A tyrosine on a surface loop of the target, ringed by side chains from both antibody chains, was the most distinctive residue of this site. The target was the CUB domain of the inactive serine protease PAMR1 from Xenopus tropicalis, and the binder was an antibody Fv.

Target sequence: CGEVIQAARGEIMLESYPFNARCEWSIQVAPGYTVELRFGMLSLEFDYMCQYDYLEVRDGDNVDAKILKRFCGNQRPLSLRSTGNSLHLLFQSDGSKNFDGFYVTFEEV

Starting Fv: VH: QVQLVQSGAEVKKPGASVKVSCKASGYTFTSYSIHWVRQAPGQGLEWMGYIDLRKDLIKYNEKFRGKATMTSDTSASTAYMELSSLRSDDTAVYYCARLAFSAQFDEYWGQGTTVTVSS VL: DIVMTQSPSTLSASVGDRVTITCKASQDVEIYLAWYQQKPGKAPKLLISDAEDLASGVPSRFSGSGSGTEFTLTISSLQPDDFATYFCQQSATEPITFGQGTKLEIK

A model of the two together, with the target as the first chain:
């Protein structure tokens, strides 16, 4: 799961996510633009530190980029914006419970 | 309406024990962790740990391991914290809370239970 | 344990003043820093999480900034309801730790 996406807009969806998953997406839009990420749905196991099931968004194209937010639970988050032309998404899950996953859209702005 | 209602104030002698209760209402009790935080008079806040009812897991701040015992009664939607071998420096207000550390989720705190240990 | 150090310990100010409280972490906590307000006899109330995100119902005169090891809480125009004790708190690493508190008093 996961991929490198080079597009002006698109969507990423993970439904009924697997146990012990690690999925990475790298979103790249045209140089000179930023990436806006919007949530259609978030349904991950809640934890007060999001240490078990989480979606982590970083401002750049890899896992070493500066963190913007880490999400878990079932409340739809506010949108996020990169500072450059890329965002990195990391999804991680543990082995204990099924939830609906997540649905996000992105576009260059 | 989510509420956490704690048991009343306690005055104890050194060496005794006390069990503080935290009754939850307004949400599915087994779906969230209950944290315990203490505040000694004139002092800051200390995180003591949590009981995670979904994961059937208890995590203690090592400072309080052996002093505090966290349990729950899911049929009563109630969390408990027992303090053993009380000393005068255990005098504090003890809070239970459903924490999130996130502006996107509401936090809920009990009203606090004052435990006073005096000889 | 990550030690959180606030300054100042006590701050005297008047209604309408701009006040700033700082919090220094002994280790990098990235963005995982919250601010709480506590009034006498009451439980703490979350004001800000993730360094700068306002909790629901918190007035916009409150703002937070910083990342890594240094963070600030700013009240742009102090109101009577704002006289309280403020705590920073990190959640990057267990055990969760709080600053020692800053008491904001009427001058």

All structures and effects on binding described here came from computation rather than measurement. Residues are numbered sequentially along each chain, not by an antibody convention.

In the starting model that tyrosine, Tyr48, lay against heavy-chain His35, Tyr50 and Phe101 and light-chain Ile96, and formed a hydrogen bond with light-chain Glu94. The heavy chain also covered target Phe46 and reached an acidic patch at Glu45 and Asp94, while the light chain met target Ile67 and Lys69. Each mutant was compared with its parent, the best design at that point.

Heavy-chain F105W, in CDR-H3, was predicted to be neutral. Phe105 rested on target Phe46 and Gln75, and tryptophan kept both contacts while extending to Gly73. The larger ring evidently had room, but the added surface brought no clear advantage, and the starting design remained the parent.

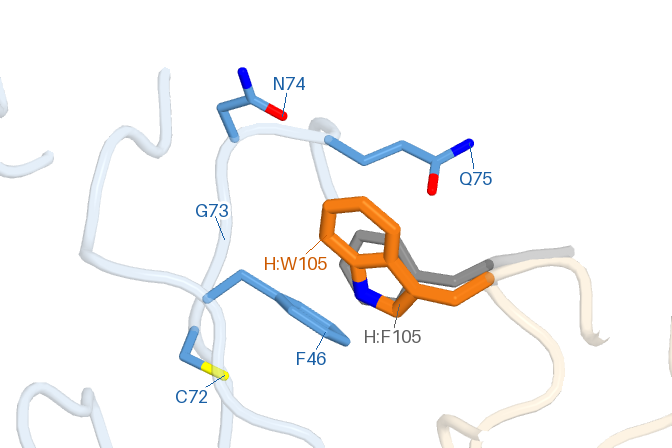
Heavy-chain F105W, with the old side chain in gray, the new one in orange, and target residues including Phe46, Gly73 and Gln75 in blue. Here and below, any dashes link polar atoms that lie close in one sampled model; the description keeps to bonds found in a majority of the models.

The heavy-chain substitution L99A, also in CDR-H3, was predicted to weaken binding. Leu99 only grazed target Phe46 and Tyr48, and the alanine mutant could not be placed reliably enough to compare contacts. Leucine may have filled space that supported the loop beside these aromatic rings, which a methyl group could not do. It was retained.

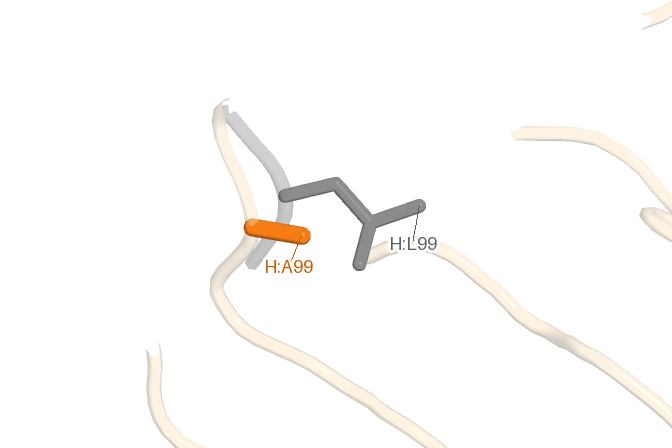
Heavy-chain L99A, with no target residue near enough to be drawn.

In CDR-L1, light-chain Y32E gave a predicted loss and was dropped. The tyrosine ring had lain against target Ile67, whereas the model with glutamate was too uncertain to interpret. A likely cost was the exchange of a broad aromatic face for a carboxylate, which prefers water to a hydrocarbon neighbor.

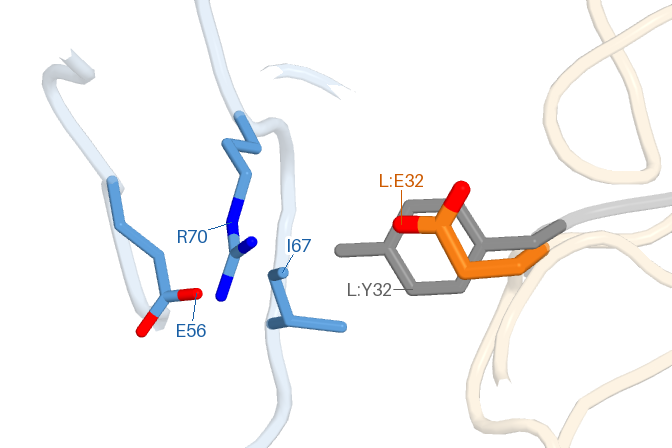
Light-chain Y32E beside target Glu56, Ile67 and Arg70.

Heavy-chain K55R, in CDR-H2, was predicted to strengthen binding. Lys55 formed salt bridges with target Glu45 and Asp94, leaned on Tyr52 and donated a hydrogen bond to Ser96. Arginine gave up the Ser96 bond but preserved the rest, and elsewhere light-chain Ile31 gained contact with target Lys69. The broad, flat guanidinium group may have been better shaped to span the carboxylates while lying against a tyrosine. This mutant became the parent.

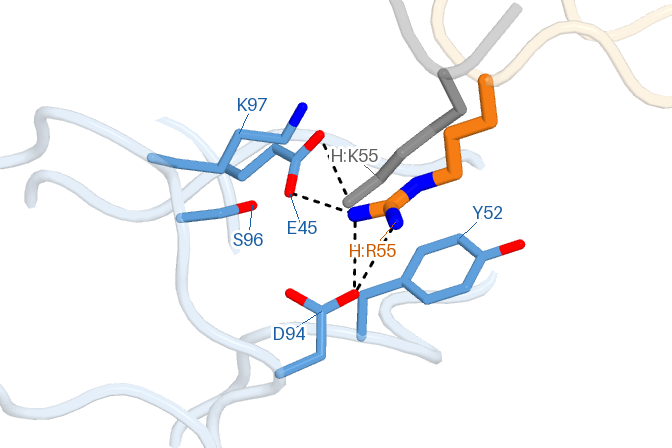
Heavy-chain K55R among target Glu45, Tyr52, Asp94, Ser96 and Lys97.

Predicted binding was essentially unchanged by heavy-chain Y32N in CDR-H1. The tyrosine had packed against target Phe46, which the shorter asparagine scarcely reached. That aromatic contact seemed dispensable, perhaps because CDR-H3 also covered Phe46. The parent kept its tyrosine.

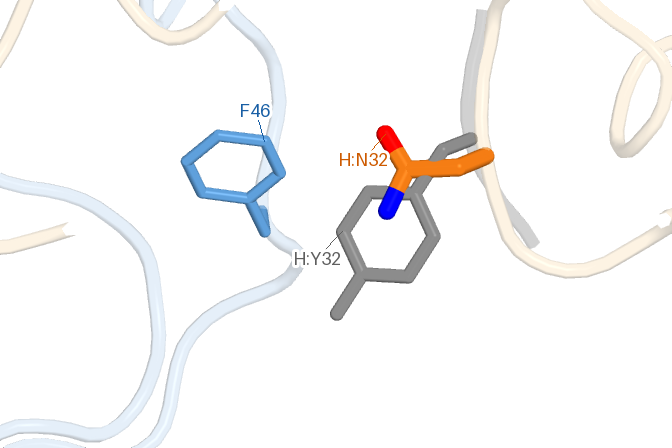
Heavy-chain Y32N next to target Phe46.

Light-chain S91I, in CDR-L3, was predicted to impair binding. Ser91 made only glancing contact with target Met49, and isoleucine brushed Tyr48 and Met49 without settling against either. These contacts did not explain the loss, although a bulky, branched side chain might have crowded the neighboring antibody loops. Serine stayed.

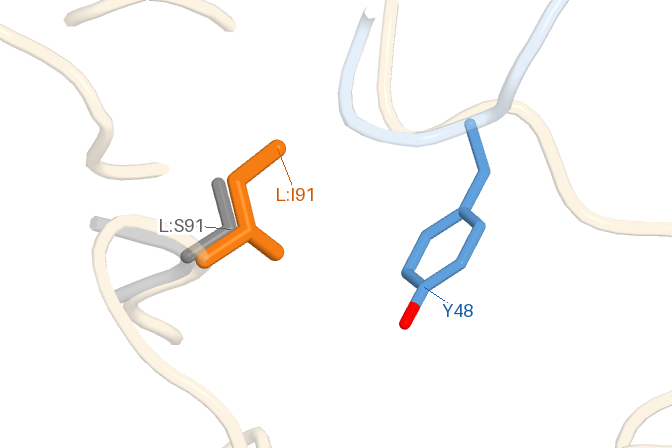
Light-chain S91I near target Tyr48.

A predicted gain followed from light-chain Y32F. Phenylalanine maintained the packing on target Ile67 and added contact with Arg70, while light-chain Ile31 lost its contact with target Lys69. Together with the earlier glutamate mutant, this suggested that the ring was the useful part of the tyrosine. Without the hydroxyl, it may have fitted more easily between the isoleucine and the long arginine side chain. The substitution was carried forward with heavy-chain K55R.

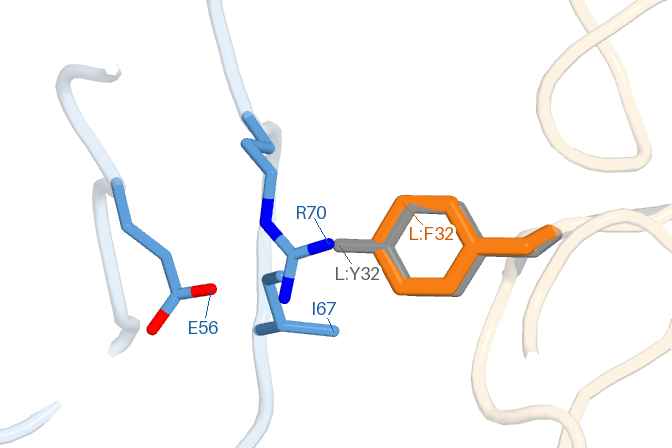
Light-chain Y32F with target Glu56, Ile67 and Arg70.

Heavy-chain F101H, in CDR-H3, was predicted to boost binding. Both rings packed against target Tyr48, so the visible differences lay elsewhere in the loop: heavy-chain Leu99 now pressed on Tyr48 too, and heavy-chain Phe105 reached target Gly73. The smaller, more polar imidazole may have allowed CDR-H3 to sit closer to the target. His101 was incorporated into the parent.

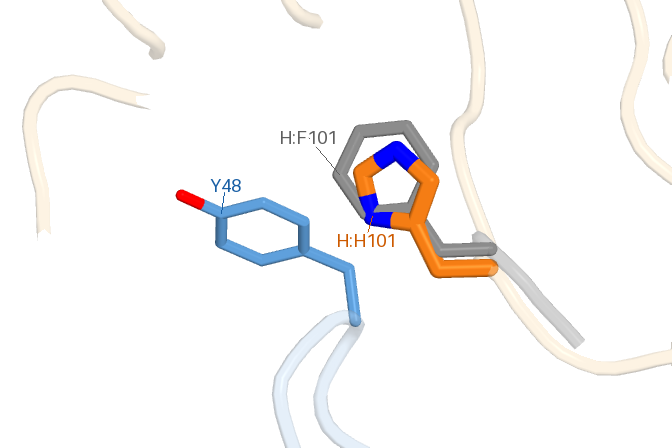
Heavy-chain F101H alongside target Tyr48.

In CDR-H2, heavy-chain R54A had little predicted effect. Arg54 had packed against target Glu45 and formed a salt bridge with it, whereas alanine made a backbone hydrogen bond to target Lys97. Neighboring heavy-chain Arg55 also changed partners on the target, trading its Asp94 salt bridge for one with Asp47, packing on Glu45 and bonding to the Phe46 backbone. This rearrangement plausibly offset the missing charge. The substitution was not adopted.

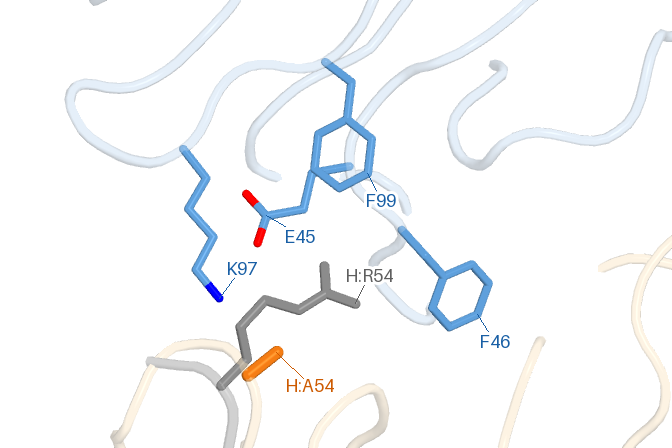
Heavy-chain R54A with target Glu45, Phe46, Lys97 and Phe99.

Light-chain D50R, a charge reversal in CDR-L2, was predicted to be strongly deleterious. Asp50 lay against target Lys69 in the parent and had formed a salt bridge with it in the starting design. Arginine lost that contact and instead hydrogen-bonded to the backbone of target Arg70. Placing a long, positive side chain beside these basic residues probably cost far more than the new bond returned, and aspartate was kept.

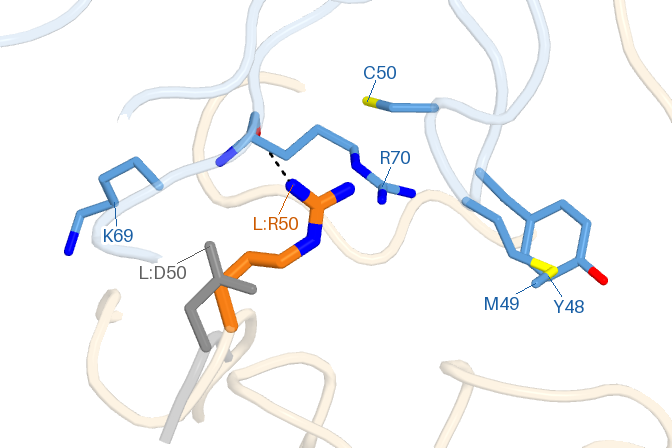
Light-chain D50R near target Tyr48, Met49, Cys50, Lys69 and Arg70.

Heavy-chain L99Y was predicted to diminish binding and was set aside. Tyrosine packed on target Tyr48 just as leucine had, so the contacts alone offered no reason. Since alanine had also fared worse in an earlier parent, the position appeared to suit a medium-sized aliphatic side chain, with alanine perhaps too small and tyrosine too bulky or too polar.

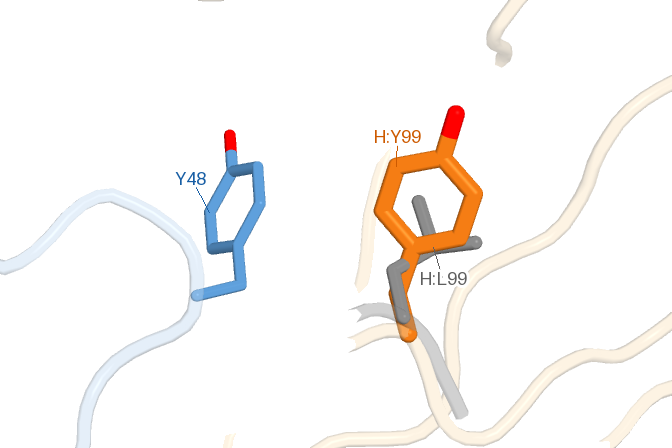
Heavy-chain L99Y beside target Tyr48.

With light-chain F32E, the prediction was a loss of binding. Phenylalanine had covered target Ile67 and Arg70, but glutamate left Ile67 and made only marginal contact with Arg70, forming no salt bridge despite the opposite charge. Glutamate had now fallen short of both aromatic residues here, supporting the inference that this position depended on nonpolar packing. Phe32 remained.

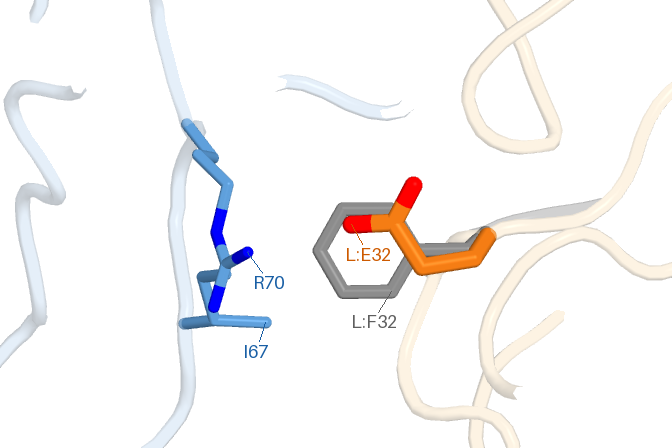
Light-chain F32E next to target Ile67 and Arg70.

The CDR-H3 substitution A100I in the heavy chain was predicted to be neutral. In this parent Ala100 only skimmed target Phe46 and Tyr48, while isoleucine packed against Phe46. Heavy-chain His101 also gained contact with target Phe46, a hydrogen bond to the Asp47 backbone and a backbone-to-backbone bond with Tyr48. Why the richer interface brought no benefit was unclear, and alanine was retained.

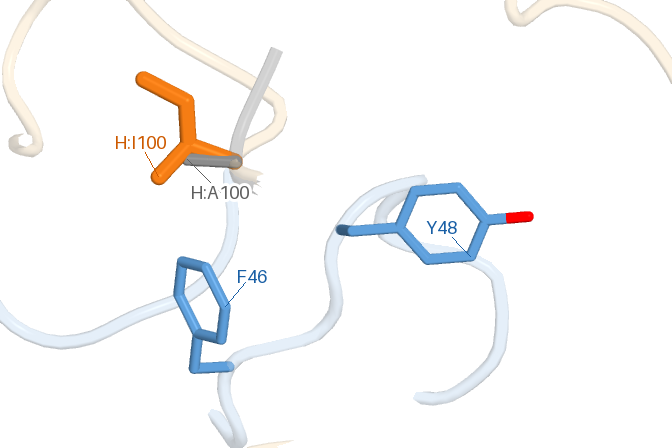
Heavy-chain A100I with target Phe46 and Tyr48.

Heavy-chain F105E left predicted binding about where it was. Glutamate still touched target Phe46 but lost the ring's contacts with Gly73 and Gln75. Meanwhile heavy-chain His101 gained packing on target Phe46 and Cys50 and a hydrogen bond to the Tyr48 backbone, which may have compensated. With both tryptophan and glutamate tolerated, position 105 looked permissive, and the parent was unchanged.

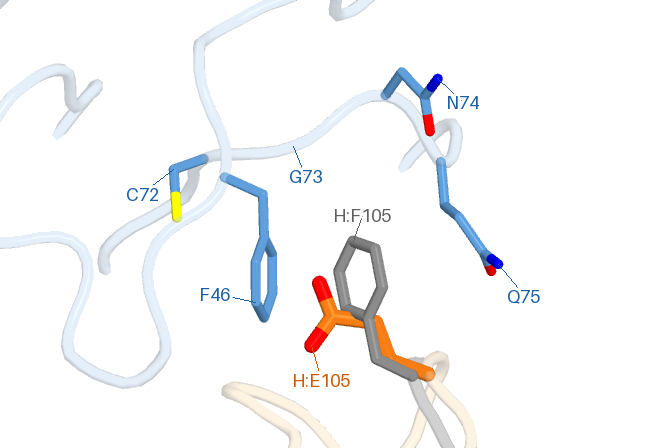
Heavy-chain F105E facing target Phe46 and the stretch from Cys72 to Gln75.

Neither a gain nor a loss was predicted for heavy-chain L57K in CDR-H2. Leucine had hardly reached target Tyr52, whereas lysine formed a hydrogen bond with it, and heavy-chain His101 picked up contacts with target Phe46, Cys50 and Cys72. A hydrogen bond from a flexible lysine competes with water and may have been worth little here. The substitution was not carried forward.

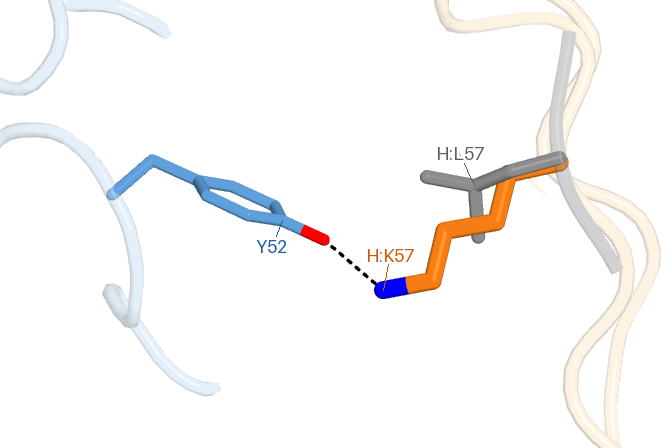
Heavy-chain L57K near target Tyr52.

The best design overall combined heavy-chain K55R and F101H with light-chain Y32F. Together these were predicted to improve binding greatly over the start, and the interface was modelled with confidence.

Final Fv: VH: QVQLVQSGAEVKKPGASVKVSCKASGYTFTSYSIHWVRQAPGQGLEWMGYIDLRRDLIKYNEKFRGKATMTSDTSASTAYMELSSLRSDDTAVYYCARLAHSAQFDEYWGQGTTVTVSS VL: DIVMTQSPSTLSASVGDRVTITCKASQDVEIFLAWYQQKPGKAPKLLISDAEDLASGVPSRFSGSGSGTEFTLTISSLQPDDFATYFCQQSATEPITFGQGTKLEIK

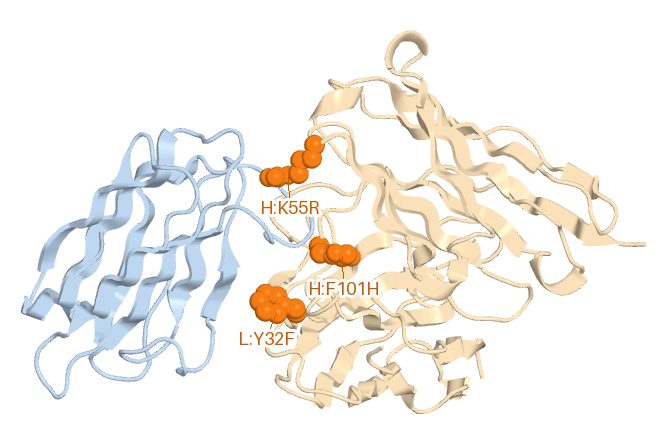
The whole final complex, with the target in pale blue, the binder in pale orange, and the side chains from heavy-chain K55R and F101H and light-chain Y32F as orange spheres.

The predictions favored a binder that enclosed target Tyr48 with side chains of suitable size. Heavy-chain His35 and Tyr50 and light-chain Glu94 and Ile96 lined this pocket but were never varied. Among the tested positions, heavy-chain 99 preferred leucine to alanine or tyrosine, heavy-chain 101 preferred histidine to phenylalanine, and nearby light-chain 91 did better with a small serine than with isoleucine. Heavy-chain positions 32, 54, 57, 100 and 105 each tolerated the substitutions tried, and extra contacts there brought no predicted gain.

Around that pocket, the predictions favored matching each patch of the target: arginine at heavy-chain 55 for acidic Glu45 and Asp94, a nonpolar aromatic ring at light-chain 32 for Ile67 and Arg70, and aspartate at light-chain 50 facing Lys69, which also paired with the untested light-chain Asp53. They argued against markedly shrinking or enlarging heavy-chain Leu99, adding branched bulk at light-chain 91, putting glutamate at light-chain 32 and, most strongly, placing arginine at light-chain 50 opposite the target's basic strand.